The target was an SH3 domain-containing protein from Caulobacteraceae.

Target sequence: MVRRLPVLIAVLLLAACGRGAEKAPDTPSGRPVPRWISIRSEPVSARAGPGFDYEVRFQYQARGLPVQVVEETRDWRKVCDPRGQTAWVHHTRTSGRRTAFNRGAEALPLRASPRDDAEVRALLAPQSIAGLDRCKDGWCRLEVDGQKGWVRQSAVFGGSEEPVCAFRPRRRLNAAPPAAG

Starting minibinder sequence: MKLEISYSDGDDSVSITIEEEPDGRYVIRDEDGNFELTVDSKDKKFKLTVRTKKGKEILLAGTIPSE

This is the structural model for those sequences.
């Protein structure tokens, strides 16, 4: 007895695929603002505005330094750095790779699990950069010199999901509408 | 290149070696293996491993600032 049932399976698969479409952010890059990126090279000119004709205010000298994009044009990123400064950098001088920075005065313990009493696997020195894998439930997993471990999300620059500089963005992505009046 | 530094004060002594690796990294270690510091000036990184009196190893890693 040969019968035809495969059509129902195909319909179910199509219904599942329709759920994956997300609305892209309304930004020049198509990526969210704010977002975390890192400095790709050294030195990188940090400018007063989004163009080569704007004054260079200073240079970033640390490959891998985490910065938060707070505004952008097609080719330029306005970034907030660990010192709370903002400046414009060319997008080719940035990486989507996430990092974290210990701007505190003490060594930061990387723990075996996301708990305050977990064993310390390694320490990240002050003013030092580590790779950032992910953050969840107030903890971030970092990597330094092949060692992986958990730190409090609030203990590093680069881990916050909120804007970290005082600024007024033109429009927040996925934010609630402003209050009426 | 290898540089050795020694100090002795009665029954106490310490000996430290400084070696340059072929790739330009420097390794500083004590004679007894209680610490090792590796400095990578090209990548501006350091790593310090210390063995405590209780035998626990502690790893400290960081970045050497450019400024």
């Amino acid at each position: 007895m040969v019968r035809r049932l495969p059509v129902l399976i195909a319909v179910l698969l199509l219904a599942a695929c329709g759920r994956g479409a997300e609305k892209a952010p309304d930004t020049p890059s198509g990526r969210p603002v704010p977002r975390w990126i890192s400095i790709r090279s050294e030195p990188v000119s940090a400018r007063a505005g989004p163009g080569f004709d704007y004054e260079v205010r200073f240079q970033y000298q640390a490959r891998g330094l985490p910065v938060q994009v707070v505004e952008e044009t097609r080719d330029w990123r306005k970034v907030c750095d660990p010192r709370g400064q903002t400046a414009w950098v060319h997008h080719t001088r940035t990486s989507g790779r996430r990092t974290a920075f210990n701007r505190g005065a003490e060594a930061l313990p990387l723990r075996a699990s996301p708990r305050d009493d977990a064993e310390v696997r390694a320490l990240l020195a002050p003013q030092s950069i580590a790779g950032l894998d992910r953050c969840k439930d107030g903890w971030c997993r970092l990597e330094v010199d092949g060692q992986k471990g958990w730190v409090r999300q609030s203990a590093v620059f680069g881990g916050s999901e909120e804007p970290v500089c005082a600024f007024r963005p033109r429009r927040r992505l996925n934010a609630a509408p402003p209050a009426a009046g | 290149m290898k540089l050795e530094i020694s100090y002795s004060d009665g029954d106490d002594s310490v000996s430290i070696t400084i070696e340059e690796e072929p790739d330009g990294r420097y390794v500083i270690r004590d004679e007894d293996g209680n610490f090792e510091l590796t400095v990578d000036s090209k990548d501006k990184k350091f790593k310090l491993t210390v063995r405590t009196k209780k035998g626990k190893e502690i790893l400290l890693a960081g970045t050497i600032p450019s400024e």

All structures and binding outcomes here were computed predictions, not laboratory measurements.

## Variant 1: position 59

Changing binder leucine 59 to methionine scored level with the starting design, which remained the incumbent. Methionine lost contact with target Ala122 but kept the packing on Gln147 and the backbone hydrogen bond to Leu123, suggesting some tolerance for a similar side chain.

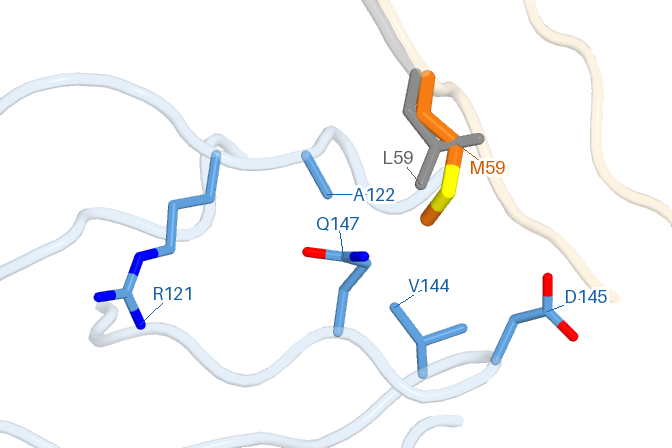
Leucine 59 (gray) to methionine (orange), with target residues including Ala122 and Gln147 in blue. Dashes in these pictures mark polar contacts in a single prediction; the text follows the consensus of the predictions, so the two can differ.

## Variant 2: positions 47, 59 and 62

Lysine 47 to methionine, leucine 59 to isoleucine and glycine 62 to arginine together gave a large predicted loss. The binder could not be placed reliably. Removing Lys47's salt bridge to target Asp145, or crowding target Ala125 and Ser128 with arginine, may have been responsible.

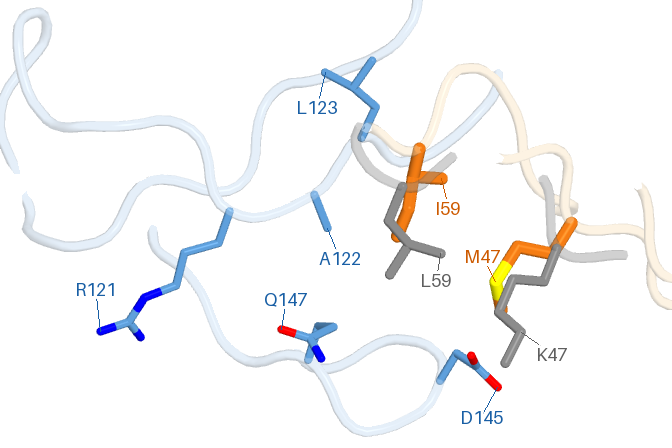
Leucine 59 to isoleucine and lysine 47 to methionine, overlaid on the earlier pose near target Leu123 and Asp145.

## Variant 3: positions 47, 59 and 66

Combining lysine 47 to phenylalanine, leucine 59 to tyrosine and serine 66 to valine scored far below the incumbent. Again, no dependable binding geometry emerged. The charge facing target Asp145 was once more missing, although the other replacements could also have hurt.

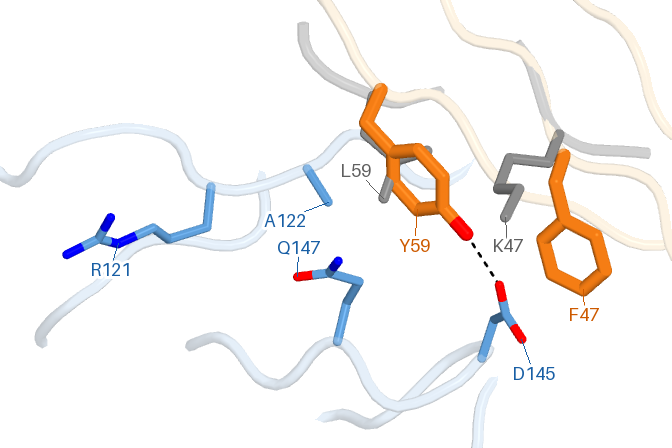
Leucine 59 to tyrosine and lysine 47 to phenylalanine, with target Ala122, Asp145 and Gln147.

## Variant 4: positions 45 and 61

Lysine 45 to tyrosine with alanine 61 to leucine produced a large predicted gain and became the incumbent. Lys45 had lacked a steady partner, whereas tyrosine rested against target Val144 and Asp145, hydrogen-bonding to the latter. Leu61 kept alanine's backbone bonds to target Leu123 and Ala125 and its Val144 contact, while also reaching Gln147.

Elsewhere, binder Thr63 lost contacts, but the first strand engaged: Ile5, Ser6 and Tyr7 met target Pro126, Ala107 and Pro109, respectively. Better burial of nonpolar surface probably helped, though neither replacement was tested alone.

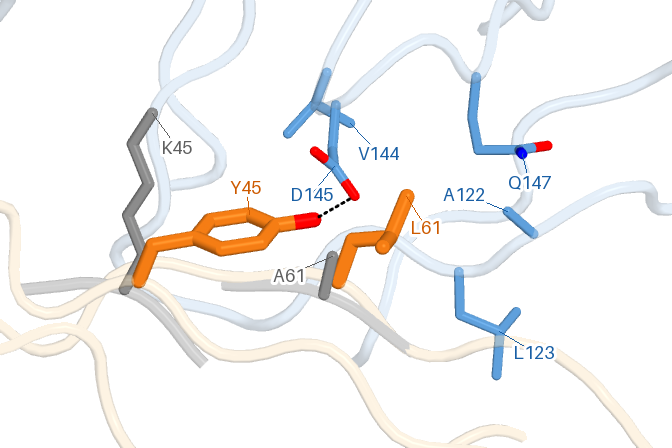
Alanine 61 to leucine and lysine 45 to tyrosine, near target Val144, Asp145 and Gln147.

## Variant 5: positions 8, 58 and 66

Serine 8 to threonine, isoleucine 58 to tyrosine and serine 66 to proline scored above the incumbent and were carried forward. Tyr58 stayed on target Leu123 while trading Ala122 for Val120. In the binder's tail, Pro66 gave up a hydrogen bond to target Gln61 but packed against both it and Ala62. Thr8, like serine, only grazed target Glu106, so the altered packing seemed the likelier benefit.

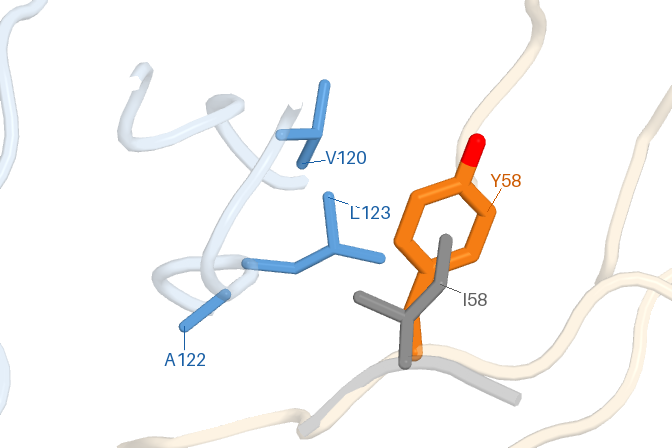
Isoleucine 58 to tyrosine, beside target Val120, Ala122 and Leu123.

## Variant 6: positions 46 and 58

A predicted loss followed from phenylalanine 46 to leucine plus tyrosine 58 to tryptophan. Leu46 largely lost the contact with target Ala125, while Trp58 still covered Val120 and Leu123. Either reduced packing or an awkward fit of the bigger ring could have contributed.

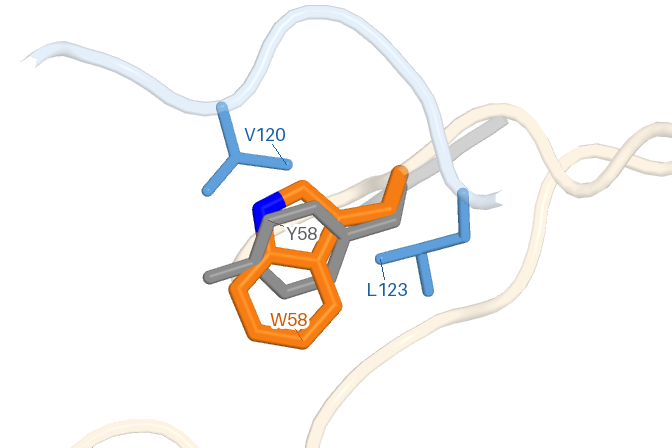
Tyrosine 58 to tryptophan, beside target Val120 and Leu123.

## Variant 7: positions 4, 47 and 66

With glutamate 4 to lysine, lysine 47 to glutamate and proline 66 to glycine, the design scored below the incumbent. Glu47 put a negative charge beside target Asp145, presumably turning attraction into repulsion. Gly66 also surrendered proline's packing on target Gln61 and Ala62, while position 4 remained peripheral.

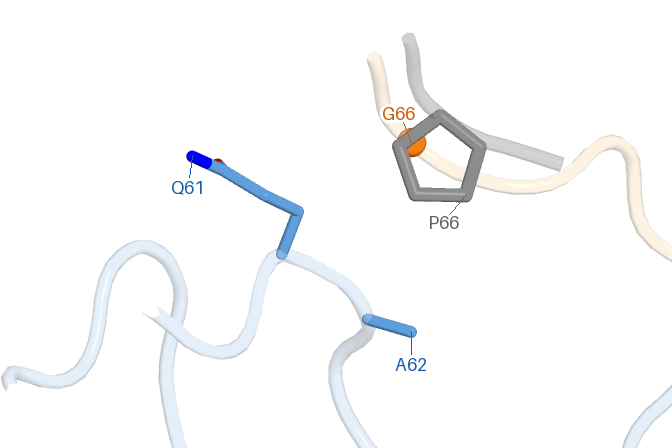
Proline 66 to glycine, near target Gln61 and Ala62.

## Variant 8: position 7

Tyrosine 7 to leucine alone caused a large predicted loss. The ring had spanned target Ala107, Pro109 and Leu123, but leucine reached only Leu123. Hydrophobicity was apparently insufficient without the reach and flat face of an aromatic ring, which often sits well against proline.

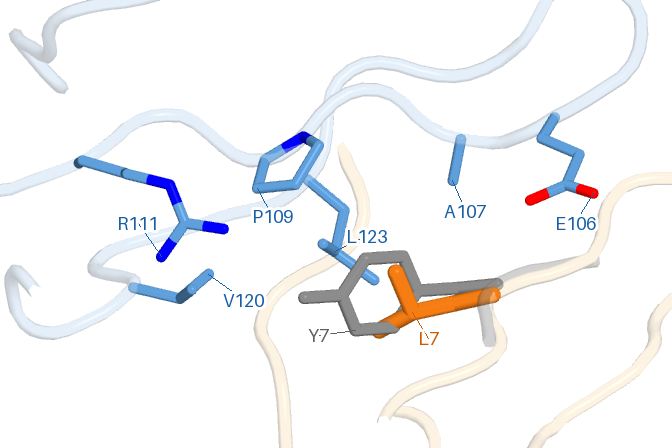
Tyrosine 7 to leucine, among target Ala107, Pro109 and Leu123.

## Variant 9: positions 4 and 60

Glutamate 4 to glutamine with leucine 60 to arginine scored far below the incumbent. The binder's placement became uncertain. Leu60 had lain against target Leu123 and Ala125, so introducing charge into that nonpolar patch was the likelier cause.

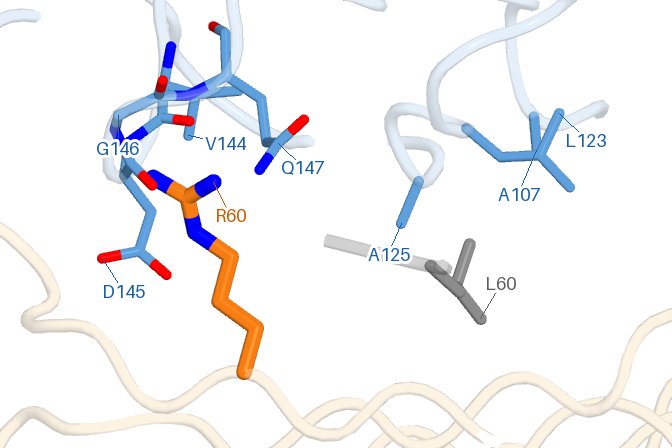
Leucine 60 to arginine, overlaid on the earlier pose near target Leu123 and Ala125.

## Variant 10: positions 7, 58 and 61

Tyrosine 7 to arginine, tyrosine 58 to leucine and leucine 61 to valine brought a large predicted loss. Neither Arg7 nor Leu58 held a steady target contact, and binder Ser6 lost its backbone pairing with target Ala107. Val61 kept its backbone bonds but touched target Leu124 instead of Gln147. Losing the rings plausibly mattered most, consistent with variant 8.

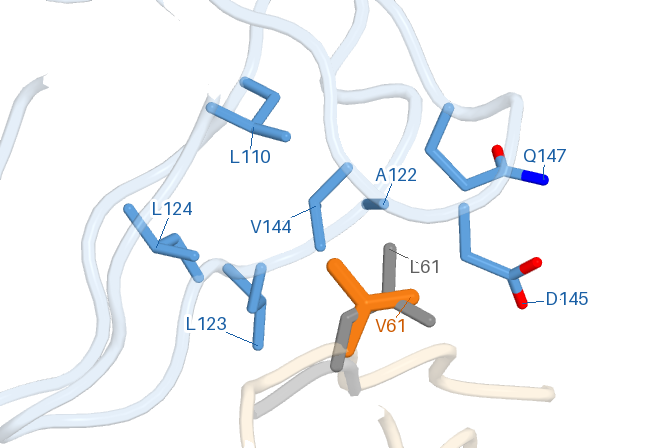
Leucine 61 to valine, with target Leu124, Val144 and Gln147.

## Variant 11: position 4

Glutamate 4 to proline scored above the incumbent and took its place. Both residues merely brushed target Ala105 and Pro126, so local contacts did not explain the gain. Proline may have adjusted the backbone: binder Leu3, Tyr45 and Thr63 picked up contacts with target Gln127, Val144 and Ile129, respectively, while binder Phe46 eased off Ala125.

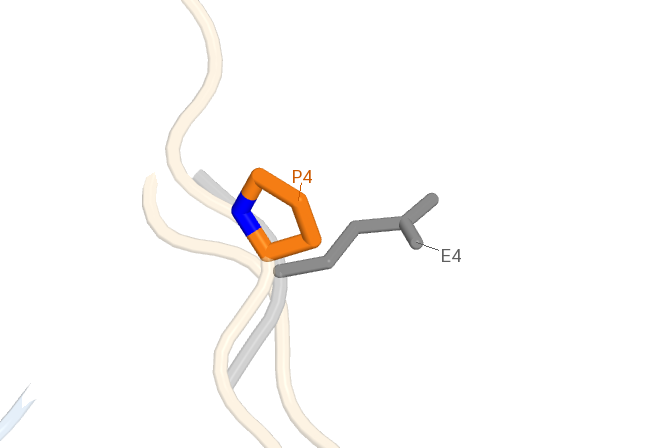
Glutamate 4 to proline, with no target residue near enough to draw.

## Variant 12: positions 5 and 42

For isoleucine 5 to lysine with lysine 42 to methionine, the predicted loss was large. Ile5 had packed against target Ala125 and Pro126, whereas lysine only skimmed the surface, and neighbouring first-strand contacts disappeared. Binder Lys42 had scarcely touched the target, making position 5 the stronger suspect.

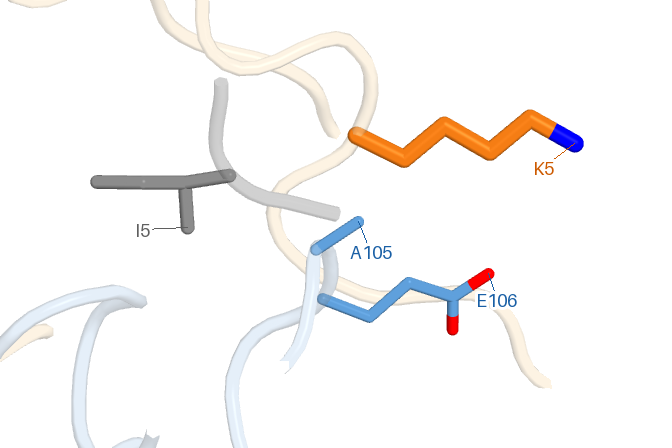
Isoleucine 5 to lysine near target Ala105 and Glu106, with the old binder overlaid on the new pose.

## Variant 13: positions 48, 57 and 63

Leucine 48 to tyrosine, glutamate 57 to lysine and threonine 63 to isoleucine yielded a predicted gain, and all were retained. Ile63 kept a backbone hydrogen bond to target Ser128 and exchanged threonine's hydrogen bond to Ile129 for nonpolar packing there. That may have helped, although positions 48 and 57, without steady target contacts before or after, could have acted through the fold.

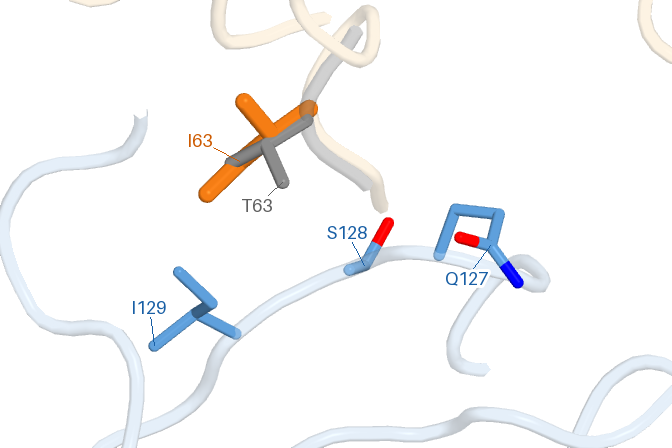
Threonine 63 to isoleucine, beside target Gln127, Ser128 and Ile129.

## Variant 14: positions 46, 61 and 62

Phenylalanine 46 to isoleucine, leucine 61 to arginine and glycine 62 to serine scored far below the incumbent. Arg61 added hydrogen bonds to target Ser128 and Ile129 but lost leucine's packing on Ala122 and Gln147. Binder Tyr45 slipped off target Val144, Ile46 had no steady partner, and Ser62 made only glancing contact. The extra polar bonds apparently could not offset the lost packing.

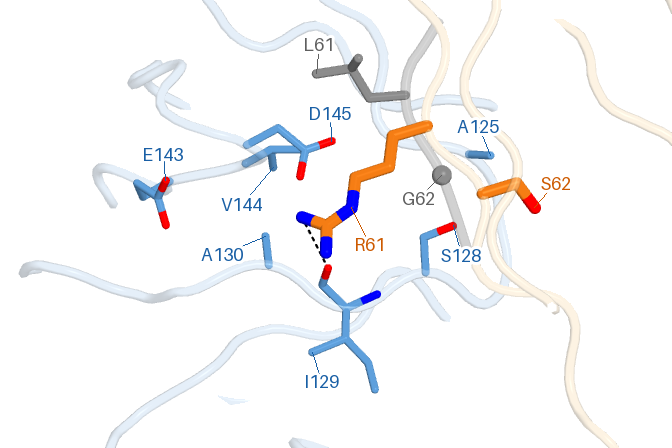
Leucine 61 to arginine and glycine 62 to serine, near target Ser128, Ile129 and Val144.

## Variant 15: position 45

On its own, tyrosine 45 to glycine gave a large predicted loss. The contact with target Val144 vanished, supporting a role for the ring, though glycine may also have loosened the binder's strand.

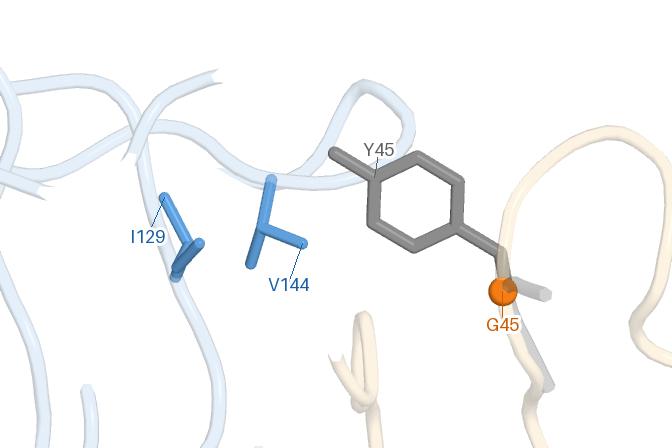
Tyrosine 45 to glycine, near target Ile129 and Val144.

## What the predictions favored

Variant 13 was the best design overall, scoring far above the start.

Final sequence: MKLPISYTDGDDSVSITIEEEPDGRYVIRDEDGNFELTVDSKDKYFKYTVRTKKGKKYLLLGIIPPE

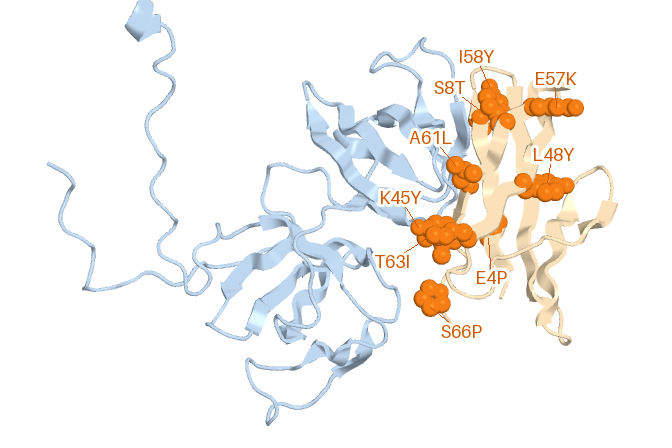
The final complex, with the target pale blue, the binder pale orange and side chains changed from the start as orange spheres.

The predictions favored backbone pairing surrounded by hydrophobic packing. Binder Leu59 and Leu61 paired with the target strand at Leu123 and Ala125, and binder Ser6 paired with target Ala107. The clearest side-chain preferences, each isolated by a single replacement, were Tyr7 over target Pro109, Tyr45 against target Val144, and proline at position 4.

Combined replacements gave less direct support for aliphatic residues at binder positions 5, 60, 61 and 63, tyrosine at 58, proline at 66, and a positive charge at 47 facing target Asp145. The predictions argued against shrinking the interface tyrosines, removing or reversing that charge, and putting charged residues at 5, 60 or 61, even when they offered new hydrogen bonds.